Mutating a minibinder against a Streptomyces DUF5753 domain-containing protein

The surface covered on this target, a DUF5753 domain-containing protein from Streptomyces, consisted of a largely hydrophobic patch, charged loops around it, and an exposed strand edge. A 73-residue minibinder laid its second helix on the patch and paired its fourth strand with that edge. All structures and binding outcomes here were computed, not measured.

Target sequence: MLVLRLLQTESYARALTRAAHPFAATDVIEGHVRTRMERTSPLDSPTAPVLWVVLHEAALLLPVGGNAVMAEQLSHLAEQTDSRPRIVTQVLPFSAGAHPFLHGSMTLMQFTDAPTVVYTEGAYSGQLVEEPLLVEQFRSAYDLARAAALSPEASLQRIVSAAKEFATP

Starting binder: MLWFRVITREPLSERDREEIVRFIRDNGYEAFIDERDNVYFALPSIIDAARIMNKILRRHPYLRGFQAELLNN

This is the structural model for those sequences.
Amino acid sequence: MLVLRLLQTESYARALTRAAHPFAATDVIEGHVRTRMERTSPLDSPTAPVLWVVLHEAALLLPVGGNAVMAEQLSHLAEQTDSRPRIVTQVLPFSAGAHPFLHGSMTLMQFTDAPTVVYTEGAYSGQLVEEPLLVEQFRSAYDLARAAALSPEASLQRIVSAAKEFATP
Amino acid sequence: MLWFRVITREPLSERDREEIVRFIRDNGYEAFIDERDNVYFALPSIIDAARIMNKILRRHPYLRGFQAELLNN
Repeated sequence: MLVLRLLQTESYARALTRAAHPFAATDVIEGHVRTRMERTSPLDSPTAPVLWVVLHEAALLLPVGGNAVMAEQLSHLAEQTDSRPRIVTQVLPFSAGAHPFLHGSMTLMQFTDAPTVVYTEGAYSGQLVEEPLLVEQFRSAYDLARAAALSPEASLQRIVSAAKEFATP
Repeated sequence: MLWFRVITREPLSERDREEIVRFIRDNGYEAFIDERDNVYFALPSIIDAARIMNKILRRHPYLRGFQAELLNN
């Protein structure tokens, strides 16, 4: 369970990349990090999509890169979701138990001028899904997950609390 | 740049592969067909990729299972 790619800090992404490539030279690692860090300018567009994100609570607690890296990452996540009304983030708590996304994460990209696209990320690959019937299947599973998730406001508070815990262990 | 591989339920025709690659290149992005007839393309973000895919599907509404796999890097 990880913070979604679009909202990762460079230091968090580097820690993940180092863990995934334990034998790679530093310049190879930095190349992977640059590839992983995507451009955020589409989020600033007047036609930017609404991003609907469900994040498992485990992603807030797994100490990727250690306390300082996690504190930075979770502070960035909180800032982005708070400052960008088109990013709606909900935390799925441990108390929800089993749910459709235990194996990975999902983001709905809701456009005003185009059909919804789903981005899913598993252990080894991500998928952009556009076919309407597949999107509806993912939307149904998403609706079940968000029904068990914290509200957007409570989710922001949970993220901020987790960030503070790493900052002041 | 993020790299993607086009996925469809049935293999793309030669014409569709070539038209998709040309369309992506005309939009200013890299794309190619490998020796196994897979179509690859590069975009700077997942959002940009989703938008180009929407444009492709609008031009090719008969495609089934249209997806893009983000290559693991």

Each mutant was made from the template, meaning the best design so far, initially the starting binder. Mutations always refer to the binder.

The pair p.Phe4Leu and p.Arg51Asn was expected to weaken the complex. Binder Arg51 had formed a salt bridge with target Asp113 and a hydrogen bond to the target Thr47 backbone; the shorter, neutral Asn kept only the packing against target Phe111. Binder Leu4 hardly reached target Leu128, where Phe had rested. Either loss could have mattered.

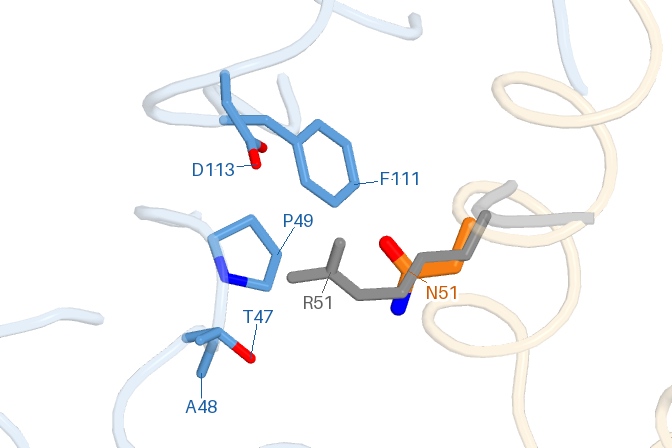
Binder p.Arg51Asn near target Thr47, Phe111 and Asp113, with the old side chain gray, the new one orange and target residues blue. The close-ups each come from a single predicted structure, whose polar contacts are dashed; a bond that most other predictions lack is treated as absent in the text.

As a pair, p.Asp48Thr and p.Phe66Leu gave looser predicted binding than the template. Removing the charge at binder position 48 cost the salt bridge to target Arg39, and binder Pro44 lost its hold on that arginine too. Binder Leu66 kept its backbone bond to target Glu130 and added packing there, apparently without compensating.

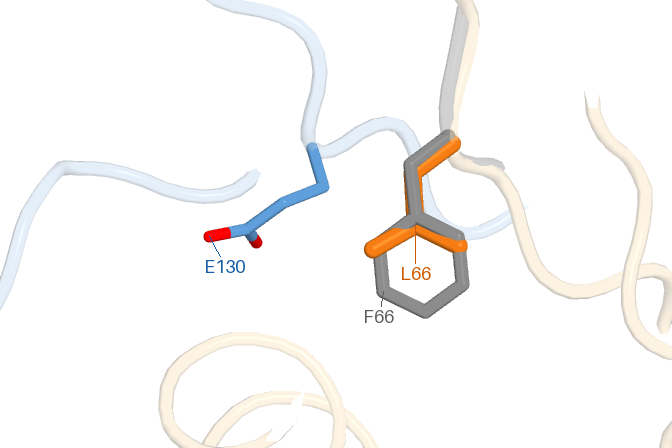
Binder p.Phe66Leu beside target Glu130.

With p.Met53Lys and p.Ala68Tyr on the binder, predicted binding fell sharply. Binder Lys53 gained a salt bridge to target Glu130 and traded packing on target Leu128 for a bond to its backbone. Binder Tyr68 leaned on that leucine, but the backbone pairing at binder positions 66 and 68 disappeared. The bulky ring may have pried the strands apart.

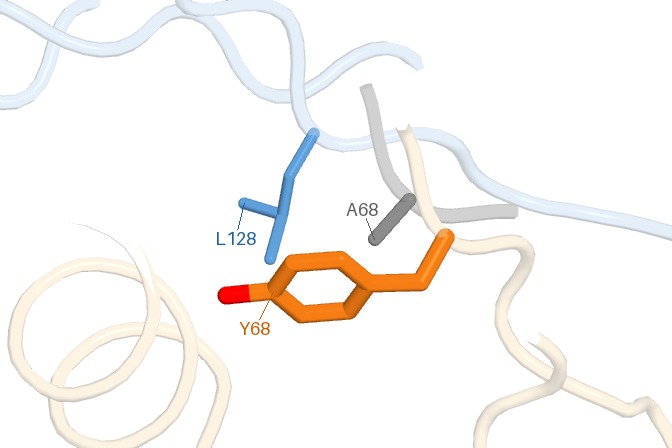
Binder p.Ala68Tyr beside target Leu128.

A weaker complex was expected from p.Asn54Lys with p.Asn73Tyr. Binder Lys54 left target Ala114 for Val117 and formed a salt bridge with target Glu130, while binder Tyr73 settled against target His32. However, binder Ala50 lost target Phe111, and binder Arg51 lost its bridge to target Asp113, suggesting a less well seated helix.

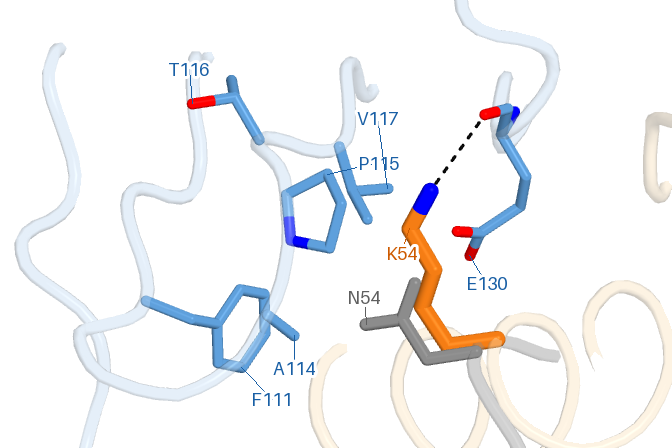
Binder p.Asn54Lys among target Ala114, Val117 and Glu130.

The p.Ile47Leu and p.Arg51Leu mutant was modelled as binding less tightly than the template. Binder Leu47 retained target Pro42, Leu43 and Pro49 and added Met109. Binder Leu51 still touched target Phe111, but a hydrocarbon side chain could not replace arginine's polar links. The binder's backbone bond and salt bridge to target Arg39 also went.

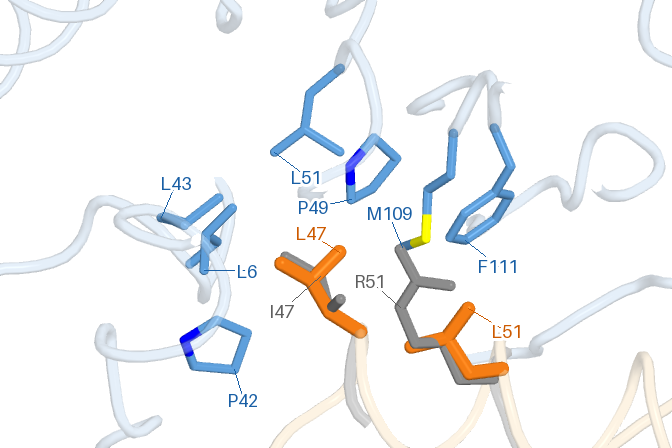
Binder p.Ile47Leu and p.Arg51Leu with target Pro42, Leu43, Pro49, Met109 and Phe111.

With p.Ala49Val and p.Asn54Leu, predicted binding stayed about level, and the template was kept. Binder Val49 reached target Leu128, and binder Leu54 exchanged target Ala114 and Glu130 for Phe111, Pro115 and Val117. The extra hydrophobic contact may have been offset by losses that included the salt bridge to target Arg39 and the backbone bond to target Glu130.

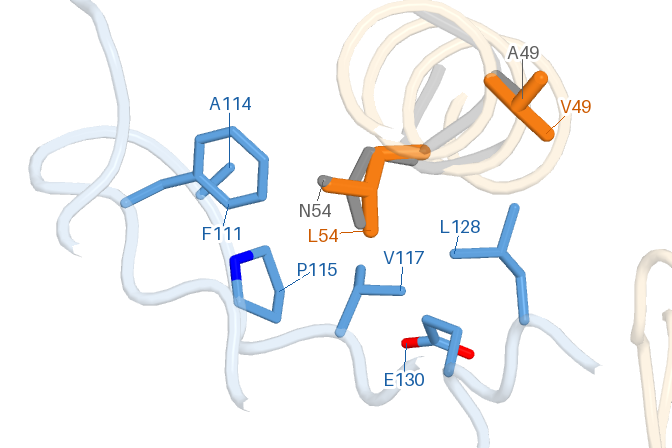
Binder p.Asn54Leu and p.Ala49Val with target Phe111, Pro115, Val117 and Leu128.

Combining p.Arg9Thr, p.Ser45Asn, p.Leu57Gln and p.Phe66Ser was expected to leave affinity roughly unchanged, so none was carried forward. Binder Asn45 shifted from target Glu38 to Arg39 and Pro42, while binder Pro44 lost that arginine. At target Glu130, binder Gln57 packed as Leu had, and binder Ser66 replaced backbone pairing with another hydrogen bond. Binder position 9 stayed off the interface.

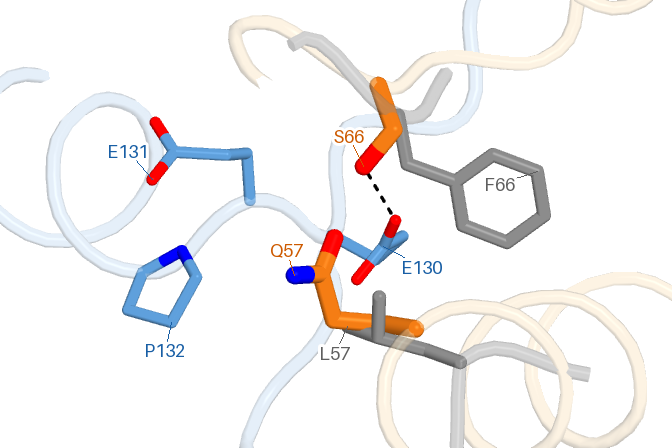
Binder p.Phe66Ser and p.Leu57Gln near target Glu130, Glu131 and Pro132.

Taken together, p.Leu2Ile and p.Asn72Leu gave predicted binding about as tight as the template's, and were not retained. Binder Ile2 still met target Glu38. Binder Leu72 turned a glancing contact into packing against target Glu121, Tyr124 and Ser125, plus a backbone bond to that tyrosine. Binder Ile46 lost target Leu128, but the contacts did not clearly explain the flat result.

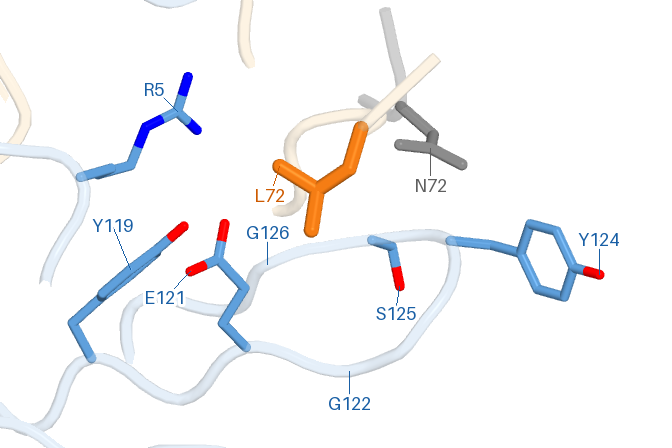
Binder p.Asn72Leu near target Glu121, Tyr124 and Ser125.

Placing p.Leu2Glu, p.Ile47Ala, p.Asp48Asn and p.Met53Leu on the binder sent predicted binding far down. The complex could not be modelled reliably, so the new contacts were unknown. Plausibly, Ala47 on the binder underfilled the target's Pro42, Leu43 and Pro49 patch, while the binder also gained an acid near target Glu38 and lost one opposite target Arg39.

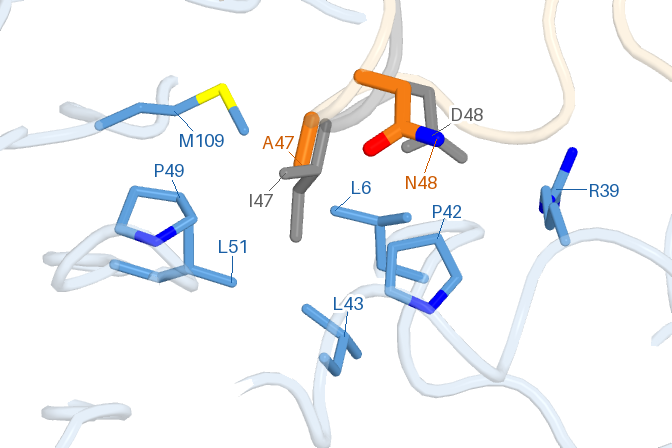
Binder p.Ile47Ala and p.Asp48Asn with target Arg39, Pro42, Leu43 and Pro49.

The pair p.Leu2Asp and p.Ser45Phe was expected to weaken the complex greatly. Both original residues had touched target Glu38. Binder Asp2 instead formed a salt bridge with target Arg5, and binder Phe45 lay against target Arg39 and Pro42. The backbone hydrogen bonds from binder Pro44 and Ile46 to this target loop vanished, perhaps because the large ring displaced it.

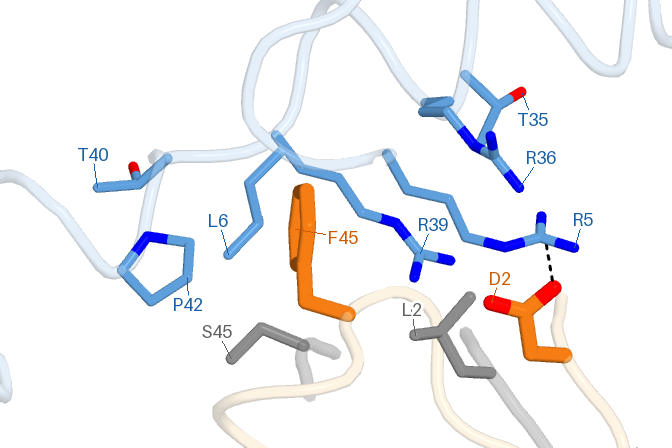
Binder p.Ser45Phe and p.Leu2Asp with target Arg5, Arg39 and Pro42.

As a whole, the p.Ser45Phe, p.Asn54Lys, p.Arg64Lys and p.Asn73Leu mutant was predicted to bind far less tightly than the template. No trustworthy arrangement of the chains emerged. Binder positions 64 and 73 had only grazed the target, so suspicion fell on binder Phe45 and Lys54, both seen in earlier setbacks but never tested alone.

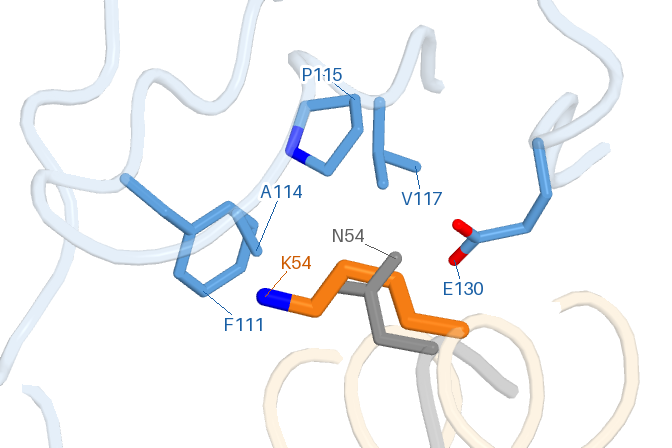
Binder p.Asn54Lys with target Phe111, Ala114, Val117 and Glu130.

With p.Ile7Lys, p.Leu57His and p.Leu70Ile, predicted binding rose, and this became the template. Binder His57 kept the packing against target Glu130 and added a hydrogen bond that leucine's side chain could not make, a plausible but unisolated source of the gain. Binder Ile70 lost target Tyr119 but retained target Arg5 and the backbone pairing with Gly126. Binder position 7 still only brushed target Gln127.

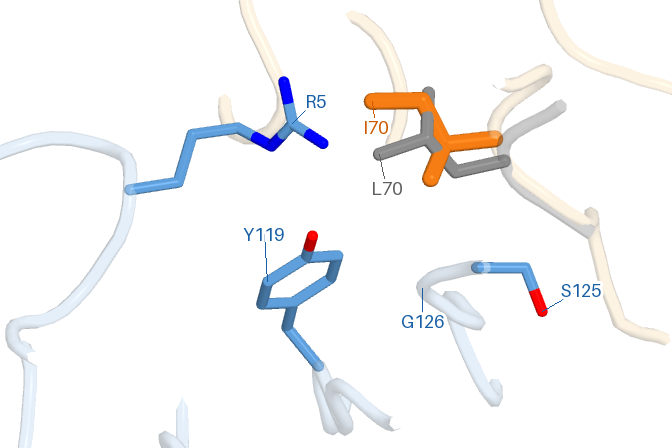
Binder p.Leu70Ile among target Arg5, Tyr119 and Gly126.

On this template, p.Leu2Lys with p.Phe66Lys was expected to give a much weaker complex. The lysines formed salt bridges with target Glu38 and Glu130, respectively. Binder Lys2 also bonded to the target Thr35 backbone but left target Arg36, and binder position 66 lost its backbone pairing with target Glu130 and Glu131. Flexible surface salt bridges were probably poor substitutes for that pairing.

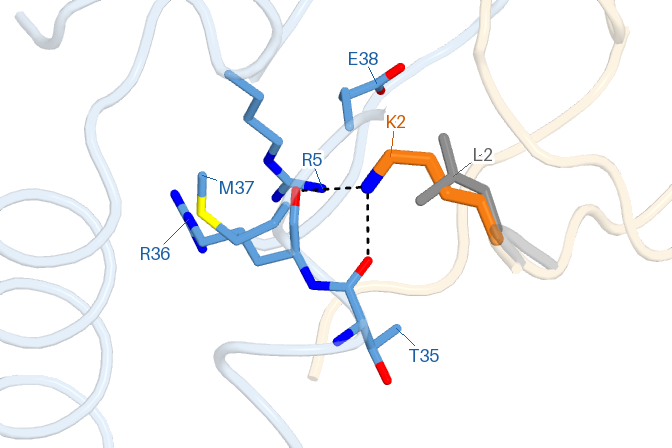
Binder p.Leu2Lys near target Thr35, Arg36 and Glu38.

The p.Ile46Val and p.Ile52Met mutant was modelled as binding more tightly than the template, and replaced it. Binder Val46 kept target Met109, Tyr119 and the backbone bond to Glu38, and regained packing against that glutamate, which the template had lacked. The smaller branched side chain may have fitted better, although binder Met52, with no lasting target contact, could have helped indirectly.

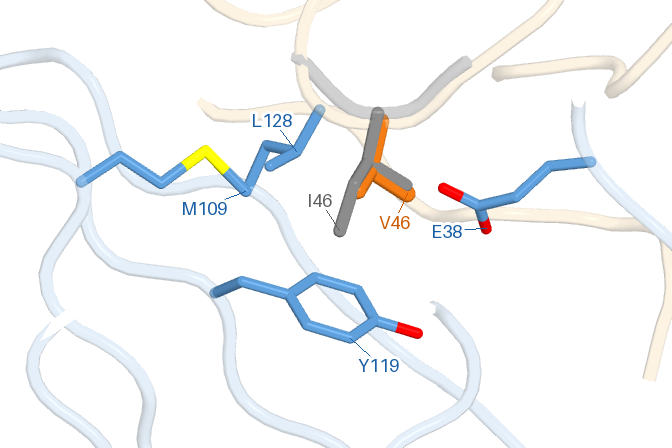
Binder p.Ile46Val among target Glu38, Met109, Tyr119 and Leu128.

With p.Ile24Val and p.Leu43Gln on the binder, predicted binding went down. Neither position consistently touched the target before or after. Yet binder Leu2, Pro44 and Val46 lost interactions with target Arg36, Arg39 and Glu38, respectively, hinting that a change within the binder's fold had spread to the interface.

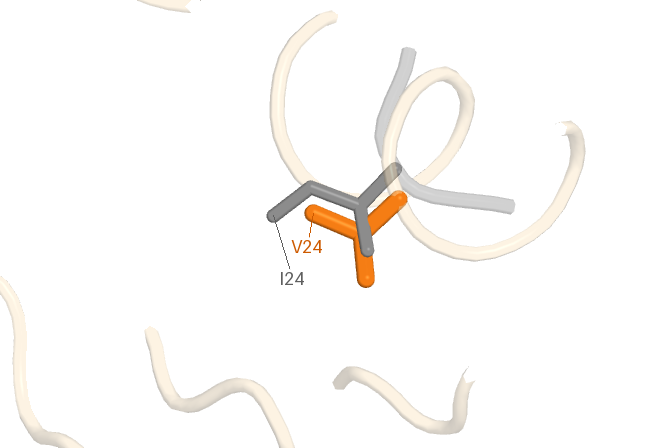
Binder p.Ile24Val, with no target residue close enough to draw.

The set p.Tyr40His, p.Leu43Gln, p.Pro44Gln and p.Arg59Ala was expected to strengthen the complex, and became the template. Binder Gln44 held target Arg39 through backbone bonding and packing, just as Pro had, and the other positions remained off the interface. Binder His57 even lost a contact with target Glu131, so the contacts did not explain the gain. The return of p.Leu43Gln showed that it was tolerable in this company.

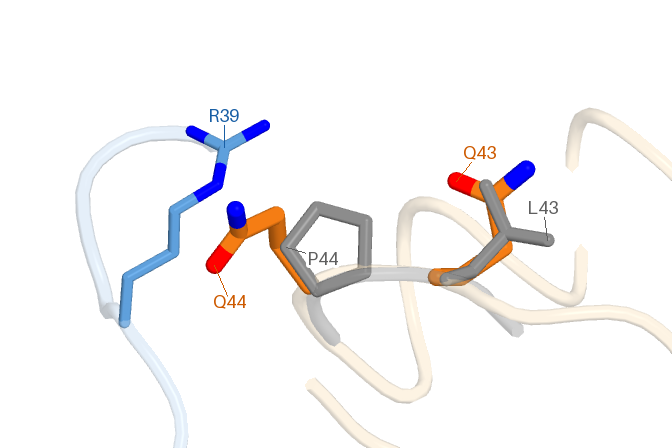
Binder p.Pro44Gln and p.Leu43Gln near target Arg39.

That mutant was the best overall, with far better predicted binding than the start. It carried p.Ile7Lys, p.Tyr40His, p.Leu43Gln, p.Pro44Gln, p.Ile46Val, p.Ile52Met, p.Leu57His, p.Arg59Ala and p.Leu70Ile.

Final binder: MLWFRVKTREPLSERDREEIVRFIRDNGYEAFIDERDNVHFAQQSVIDAARMMNKIHRAHPYLRGFQAEILNN

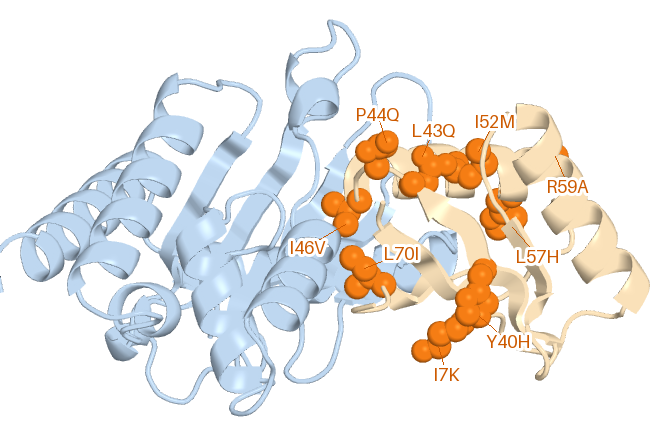
The final complex, with the target pale blue, the binder pale orange and side chains that differ from the start as orange spheres.

The predictions favored a hydrophobic helix face held between backbone anchors. On the binder, that meant Val46 against target Met109 and Tyr119, Ile47 against target Pro42, Leu43 and Pro49, small Ala50 against target Phe111 and Val117, and Met53, joined by Phe4, over target Leu128. Binder positions 44 and 46 anchored target Arg39 and Glu38, while binder positions 66, 68 and 70 paired with target Glu130, Leu128 and Gly126. At the acidic rim, the favored side chains both packed and made polar bonds: binder Arg51 by target Phe111 and Asp113, and binder His57 at target Glu130.

Since every mutant combined mutations, the cautions are inferences. On the binder, the predictions favored keeping Arg51 and Asp48, although the latter's salt bridge was absent from the final model. They disfavored large rings at positions 45 and 68, a charge at position 2, and lysine at 53, 54 or 66. Above all, they argued against adding a salt bridge at the cost of existing backbone hydrogen bonds.